Interviewer: How does an antibody grip a surface where acids and lysines crowd around a few uncharged side chains? That is the problem at this site on an ATP-cone domain-containing protein.

The target sequence: MPKTVIKKDGRKEPFIKEKIVVSAVKSGASVEVARDIAEKIEEHPKDEIKTLWIRKQVSDELKLHNPDWLKRWYSYDKNVKRLHKYGY

The starting heavy and light variable domains: VH: QVQLQQSGAELVRPGTSVKVSCKASGYDFYFNYMEWIKQRPGQGLEWIGVIDPYEDYINYNEKFRVKATLTADKSSSTAYMQLSSLTSDDSAVYFCARWTDRYWGQGTLVTVSA VL: DIVMTQAAPSVPVTPGESVSISCRSSKSLEKEKGTNRLFWFLQRPGQSPQVLIYRASNRASGVPDRFSGSGSGTAFTLRISRVEAEDVGVYYCMQSLEGPYTFGSGTRLEIK

Predicted complex (target, then binder):
């Protein structure tokens, strides 16, 4: 069960499932789909997980549901992560 | 299209080792864990363990921690399971499966025979 | 380890009818209220298992809506309405709450 997220630069933060939910909803997913994605990631067998792994799982799930959600996800990834903290 | 192609059937002798392969295609091998499952004829399914090919993390079912060794080759997108000190109890079909969505390979029959 | 029990080793059914397959766990599979870490798989003759249901009640992609999962805690049910010939096989439950993941012994669906 995840407890810690390892950021790209090696920093460690608490795992917060709701960050995944918020990120997915902002990409266009319904709350139900967003929670389904977050619960799948929470089933992860390791206590520490990489933010890159989380981002990959979210993007794959968004693509499966709606390619337009994936486009919005990449827009957030490109702009938001460069400028300030936002989810994972 | 996701595919998990396992190596062919093995007929091996007791006391030897065997290595089963699982070649992945159609997805990012680095970002998807691979698990292994044993099915003996007429019996249920037993979970062997999972490997993270990105960080070489492995979590074994304690029952199999000595019997099985899980590895992965990132350059060929192939996961491996080696079974050591084979006995008749190791005769089974062995499956690889992608952990995230439980997509299974076709299985590899291992027969241990004197 | 969590023990998964499927009390019925086989269930005969007439095509077009409905059937229920039961699974019980030795420990509650509820991670959080409403979230149960249980899978249902089908292994058709000569094939590898395929996932039908995840987290007790969610159908996997491509699975017909005549398959439904229900239950919580320690008792779970897979329902198959309007059974078809292609539904023949062995049905397994699996818990994913704690490692090692464990399976039920399977329930064979037989069409008469």

Designer: It has to match local charges while covering the uncharged patch. All structures and binding effects here are computed, not measured. Numbering runs sequentially along each chain.

Interviewer: The first candidate has heavy F31→L and Y54→L. F31 lies against target L52, W53 and K56, with backbone hydrogen bonds to W53 and Q57; Y54 grazes target K50 and L52. Does binding go down?

Designer: Yes, predicted binding falls, with no reliable pose. Leucine may cover this helix less well than a ring, but neither substitution is isolated.

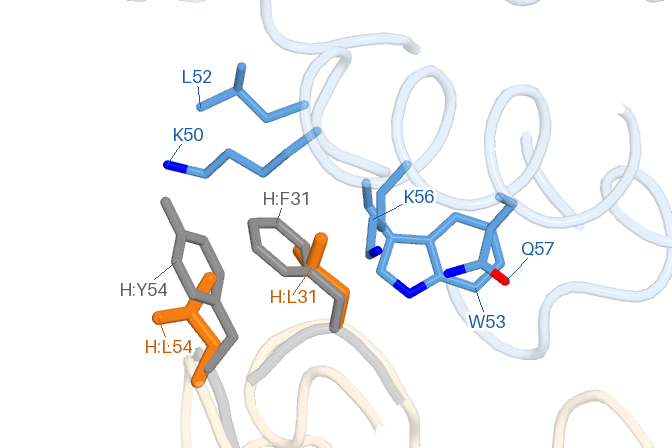
Heavy F31→L and Y54→L overlaid on the parent's pose near target K50, L52, W53, K56 and Q57, with old side chains gray, new ones orange and target residues blue. Here and below, any dashes link polar atoms that lie close in one sampled model; a bond that most other predictions lack is treated as absent in the text.

Interviewer: Light T35 brushes target E39, and light Y101 brushes E43 and P45. Do T35→K and Y101→T reduce affinity?

Designer: Yes, predicted affinity seems to decrease, and placement is uncertain. Such faint contacts don't explain why.

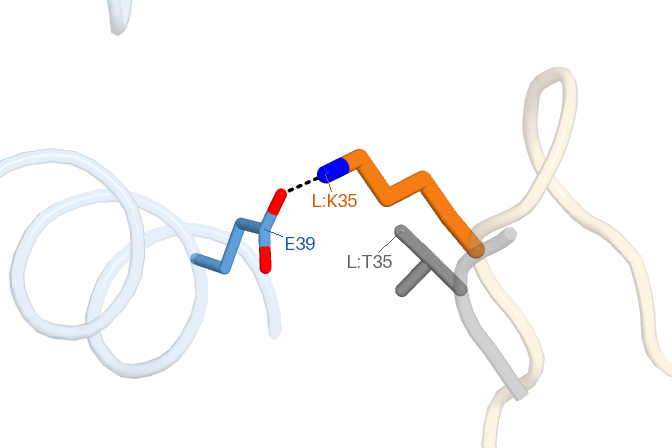
Light T35→K beside target E39.

Interviewer: Heavy D28 forms a salt bridge with target K56, and heavy Y57 rests on K46. How do D28→A and Y57→E look?

Designer: Poor; modelled binding deteriorates, without a dependable pose. Losing either the charge pair or the ring could be responsible.

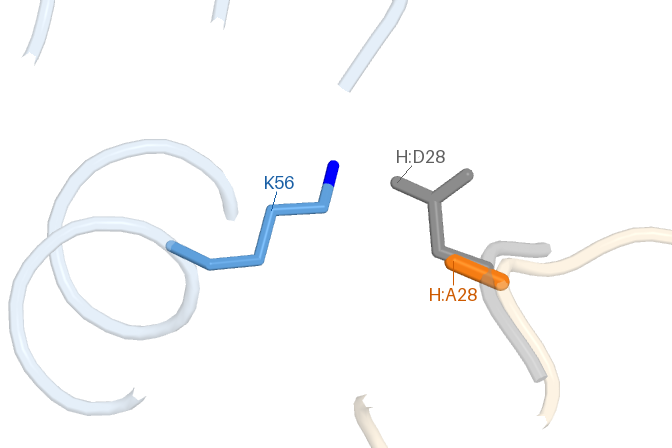
Heavy D28→A beside target K56.

Interviewer: Light R55, in CDR-L2, pairs with target D36 and E43, hydrogen-bonds to D36's backbone and leans on E39. After R55→H, does binding drop?

Designer: Yes, it is predicted to drop, and no clear pose emerges. Histidine, shorter and mostly neutral, probably cannot span both acids.

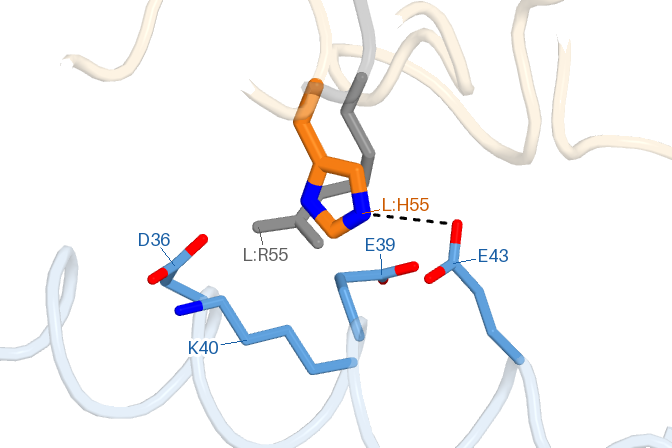
Light R55→H among target D36, E39, K40 and E43.

Interviewer: Heavy W99, in CDR-H3, nestles against target E43, H44, P45 and W53. Does W99→M, with Y54→E at that glancing heavy-chain contact, reduce affinity?

Designer: Yes, computed affinity seems lower, and the docking is doubtful. Two rings disappear together, so either might matter.

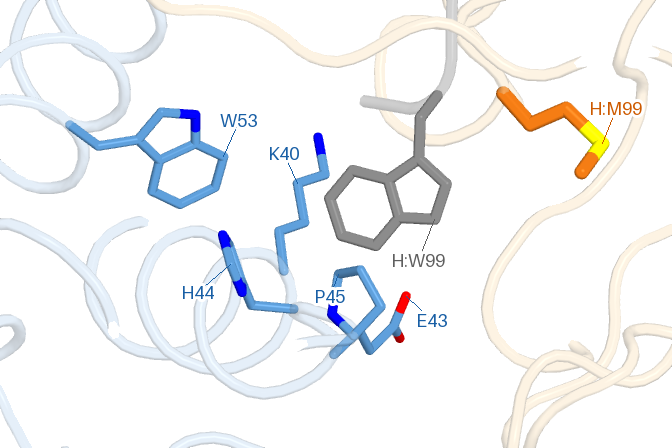
Heavy W99→M overlaid on the parent's pose near target K40, E43, H44, P45 and W53.

Interviewer: Light Y54, a framework residue, hydrogen-bonds to target D36 and lies against D36 and K40. How does Y54→G look with light T35→V, beside E39?

Designer: Poor; predicted binding weakens, with no settled pose. Glycine removes both ring and hydroxyl, though this pair cannot assign blame.

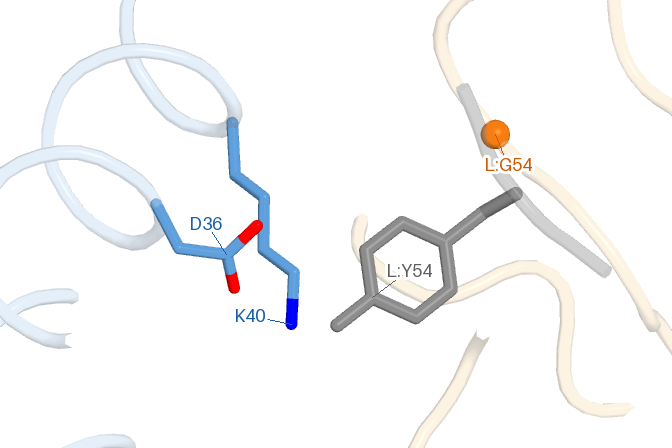
Light Y54→G near target D36 and K40.

Interviewer: Light R37, in CDR-L1, makes salt bridges with target E42 and E43. After R37→E, does binding fall?

Designer: Yes, in the prediction, which cannot place the antibody securely. An acid facing these glutamates probably turns attraction into repulsion.

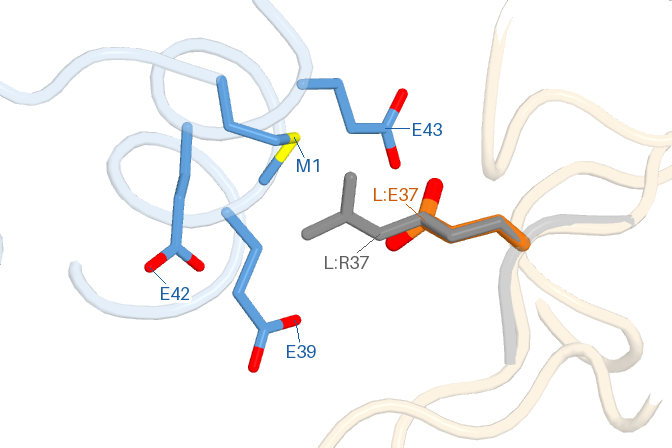
Light R37→E overlaid on the parent's pose near target M1, E39, E42 and E43.

Interviewer: Does heavy W99→M alone, at the contact with target E43 through P45 and W53, reduce affinity?

Designer: Yes, expected affinity decreases, again without a trustworthy pose. Flexible methionine apparently cannot replace tryptophan's broad, rigid face.

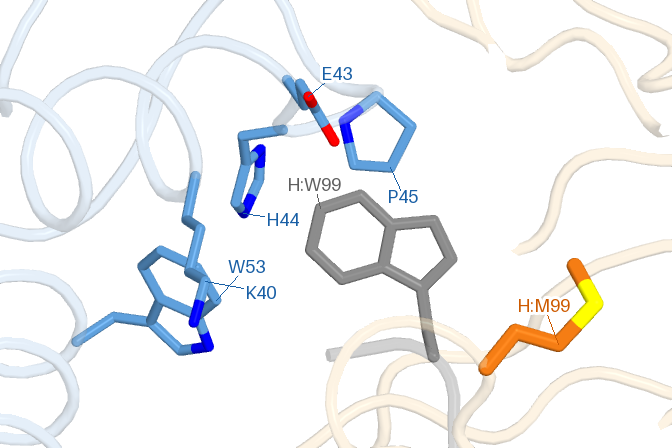
Heavy W99→M overlaid on the parent's pose beside target K40, E43, H44, P45 and W53.

Interviewer: Heavy D52, in CDR-H2, pairs with target K46. How does D52→Y look?

Designer: Poor; computed binding worsens and the pose is unresolved. Tyrosine removes the charge and may crowd the target's loop.

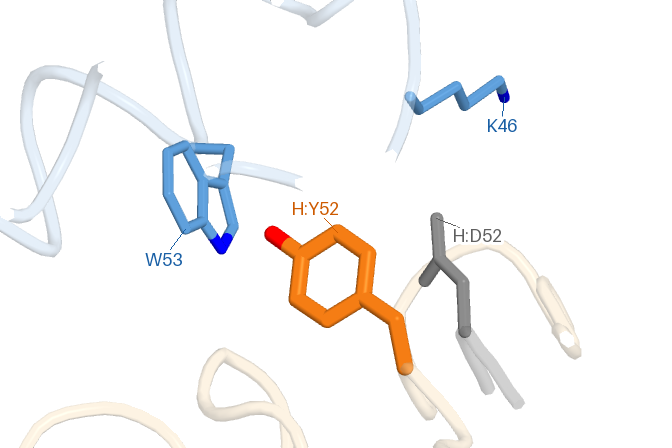
Heavy D52→Y near target K46 and W53.

Interviewer: Light S96, in CDR-L3, only skims target E43. After S96→A, does binding go down?

Designer: Yes, modelled binding declines, with no convincing pose. That marginal contact offers little explanation; the hydroxyl might support the antibody's own loop.

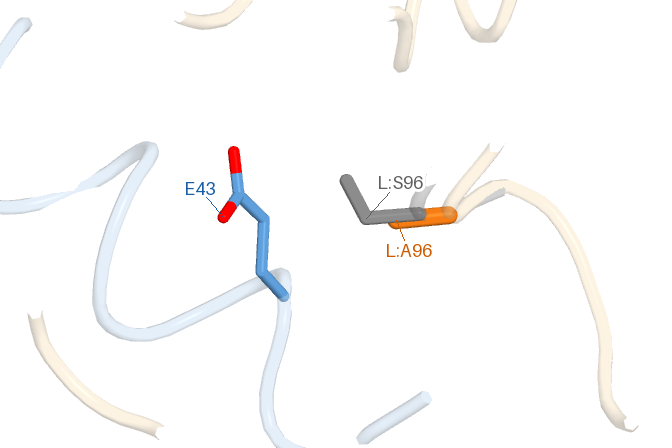
Light S96→A beside target E43.

Interviewer: Heavy F31 sits against target L52, W53 and K56, while light R55 bridges D36 and E43. Do F31→Y and R55→Y reduce affinity?

Designer: Yes, predicted affinity seems to fall, and the arrangement is uncertain. Losing arginine's charge would fit the histidine result, but the added hydroxyl at heavy 31 could contribute.

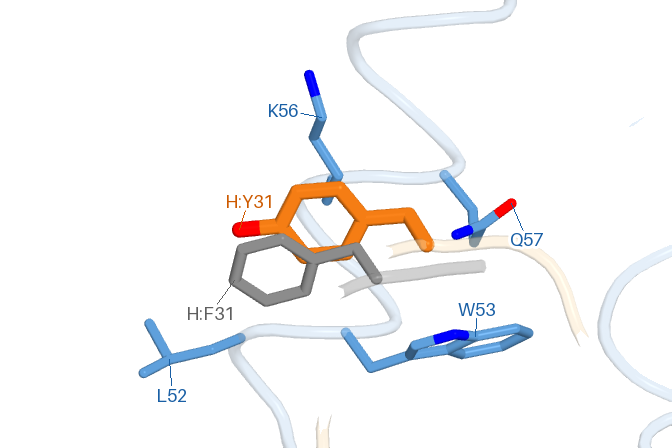
Heavy F31→Y near target L52, W53, K56 and Q57.

Interviewer: Heavy Y33 hydrogen-bonds to target H44 and contacts H44, P45 and W53. How does Y33→H look with heavy D52→E, at the K46 salt bridge?

Designer: Unremarkable, with predicted binding about unchanged. Heavy H33 still touches H44 and P45, while heavy E52 keeps the bridge and hydrogen-bonds to H44 and W53. Target W53 loses heavy 33 and W99 but gains heavy Y54, so gains and losses may cancel. The parent remains the starting design.

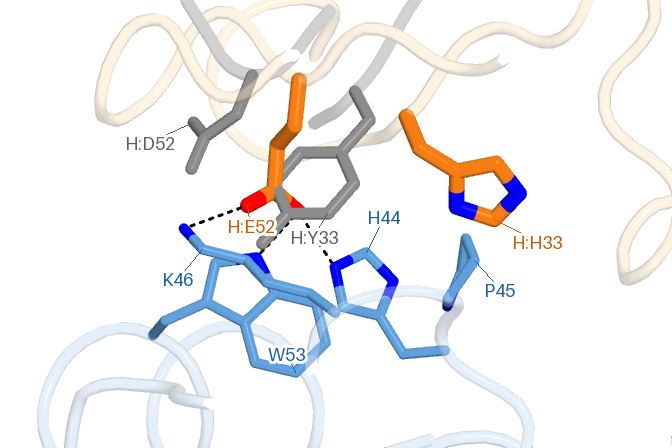
Heavy Y33→H and D52→E near target H44, P45, K46 and W53.

Interviewer: After light Y54→G alone, at the contact with target D36 and K40, does binding drop?

Designer: Yes, it is predicted to, with no firm placement. This framework tyrosine likely helps seat the light chain on the target's helix.

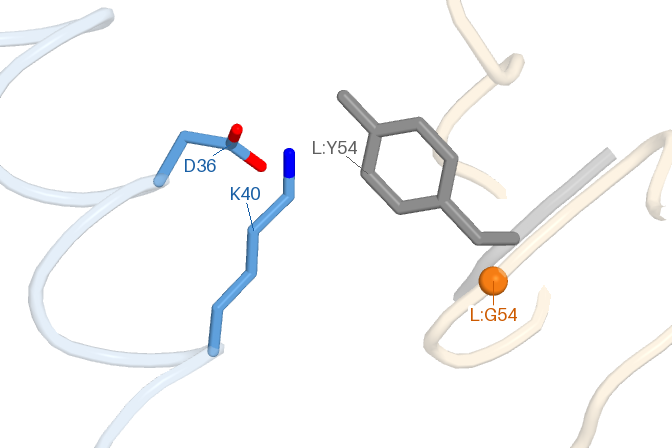
Light Y54→G beside target D36 and K40.

Interviewer: Heavy Y30 has no lasting target contact, and heavy Y57 rests on K46. Do Y30→I and Y57→F reduce affinity?

Designer: No, predicted affinity seems to increase, and this becomes the parent. Heavy I30 still makes no stable contact, while F57 covers target P45 as well as K46. A nonpolar ring plausibly suits proline and lysine's carbon chain, though I30 could help indirectly.

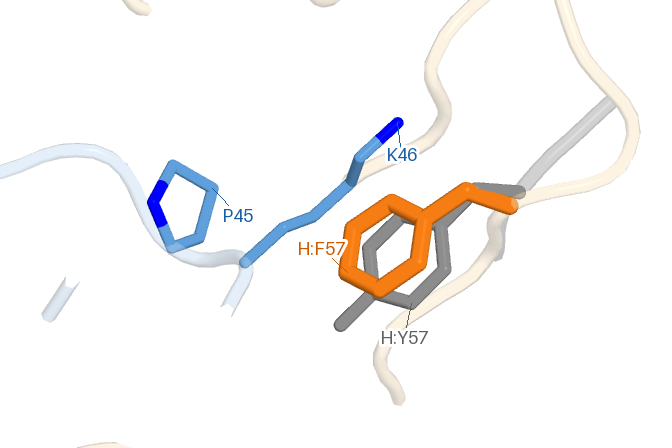
Heavy Y57→F beside target P45 and K46.

Interviewer: Light K31 touches target M1, and light T35 brushes E39. How do K31→H and T35→V look on this parent?

Designer: Promising: modelled binding improves, and both carry forward. Light H31 keeps M1 and hydrogen-bonds to E42, while V35 settles against E39. Closer fit may outweigh light R37's lost salt bridges to E39 and E43, but the credit cannot be divided.

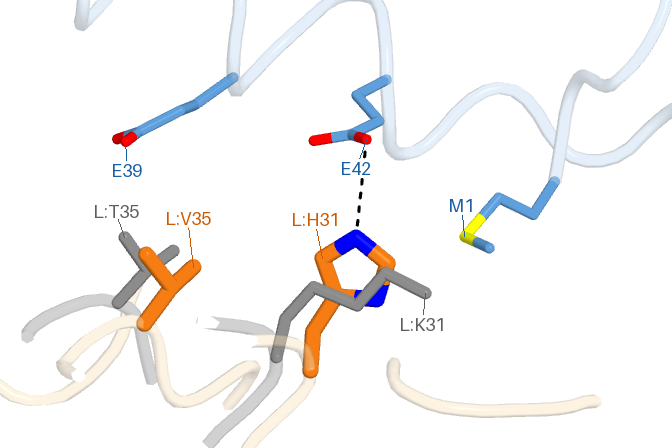
Light K31→H and T35→V near target M1, E39 and E42.

Interviewer: The parent still has heavy Y33, hydrogen-bonded to target H44 and lying against P45 and W53. After Y33→P, does binding go down?

Designer: No, predicted binding goes up instead, so proline stays. It scarcely reaches H44 and W53, but its heavy-chain neighbors shift. D52 trades its K46 salt bridge for a hydrogen bond to H44, and Y54 meets W53. E55 gains a backbone hydrogen bond with K46 and loses its K50 bridge, while V50 leaves P45. The smaller residue may let CDR-H2 settle more favorably.

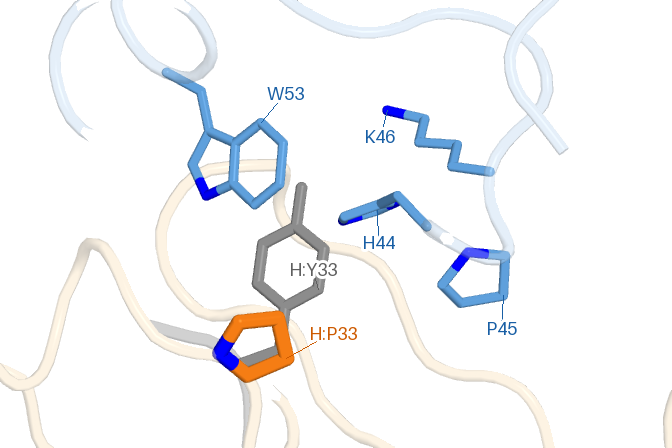
Heavy Y33→P near target H44, P45, K46 and W53.

Interviewer: Which design comes out best overall?

Designer: That last candidate, carrying heavy Y30→I, Y33→P and Y57→F with light K31→H and T35→V. It is predicted to bind far better than the start, with a confidently modelled interface.

Its sequences: VH: QVQLQQSGAELVRPGTSVKVSCKASGYDFIFNPMEWIKQRPGQGLEWIGVIDPYEDFINYNEKFRVKATLTADKSSSTAYMQLSSLTSDDSAVYFCARWTDRYWGQGTLVTVSA VL: DIVMTQAAPSVPVTPGESVSISCRSSKSLEHEKGVNRLFWFLQRPGQSPQVLIYRASNRASGVPDRFSGSGSGTAFTLRISRVEAEDVGVYYCMQSLEGPYTFGSGTRLEIK

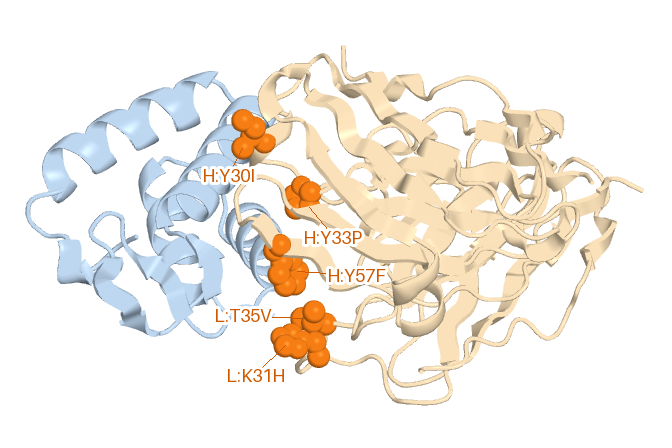
The final complex, target pale blue and binder pale orange, with side chains that differ from the start as orange spheres.

Interviewer: What does this target want from a binder?

Designer: The predictions favor arginines at light 37 and 55 facing target D36, E42 and E43, tyrosine at light 54 against D36, and tryptophan at heavy 99 over H44, P45 and W53. They favor proline at heavy 33, with an acid at heavy 52 near H44 and K46.

Evidence from paired substitutions is less specific, but supports phenylalanines at heavy 31 and 57, aspartate at heavy 28 facing K56, and histidine and valine at light 31 and 35 beside E42 and E39.

The predictions argue against neutralizing or reversing the arginines, stripping the rings from heavy 99 or light 54, putting a bulky ring at heavy 52, or assuming that a faint contact such as light S96 is free to change.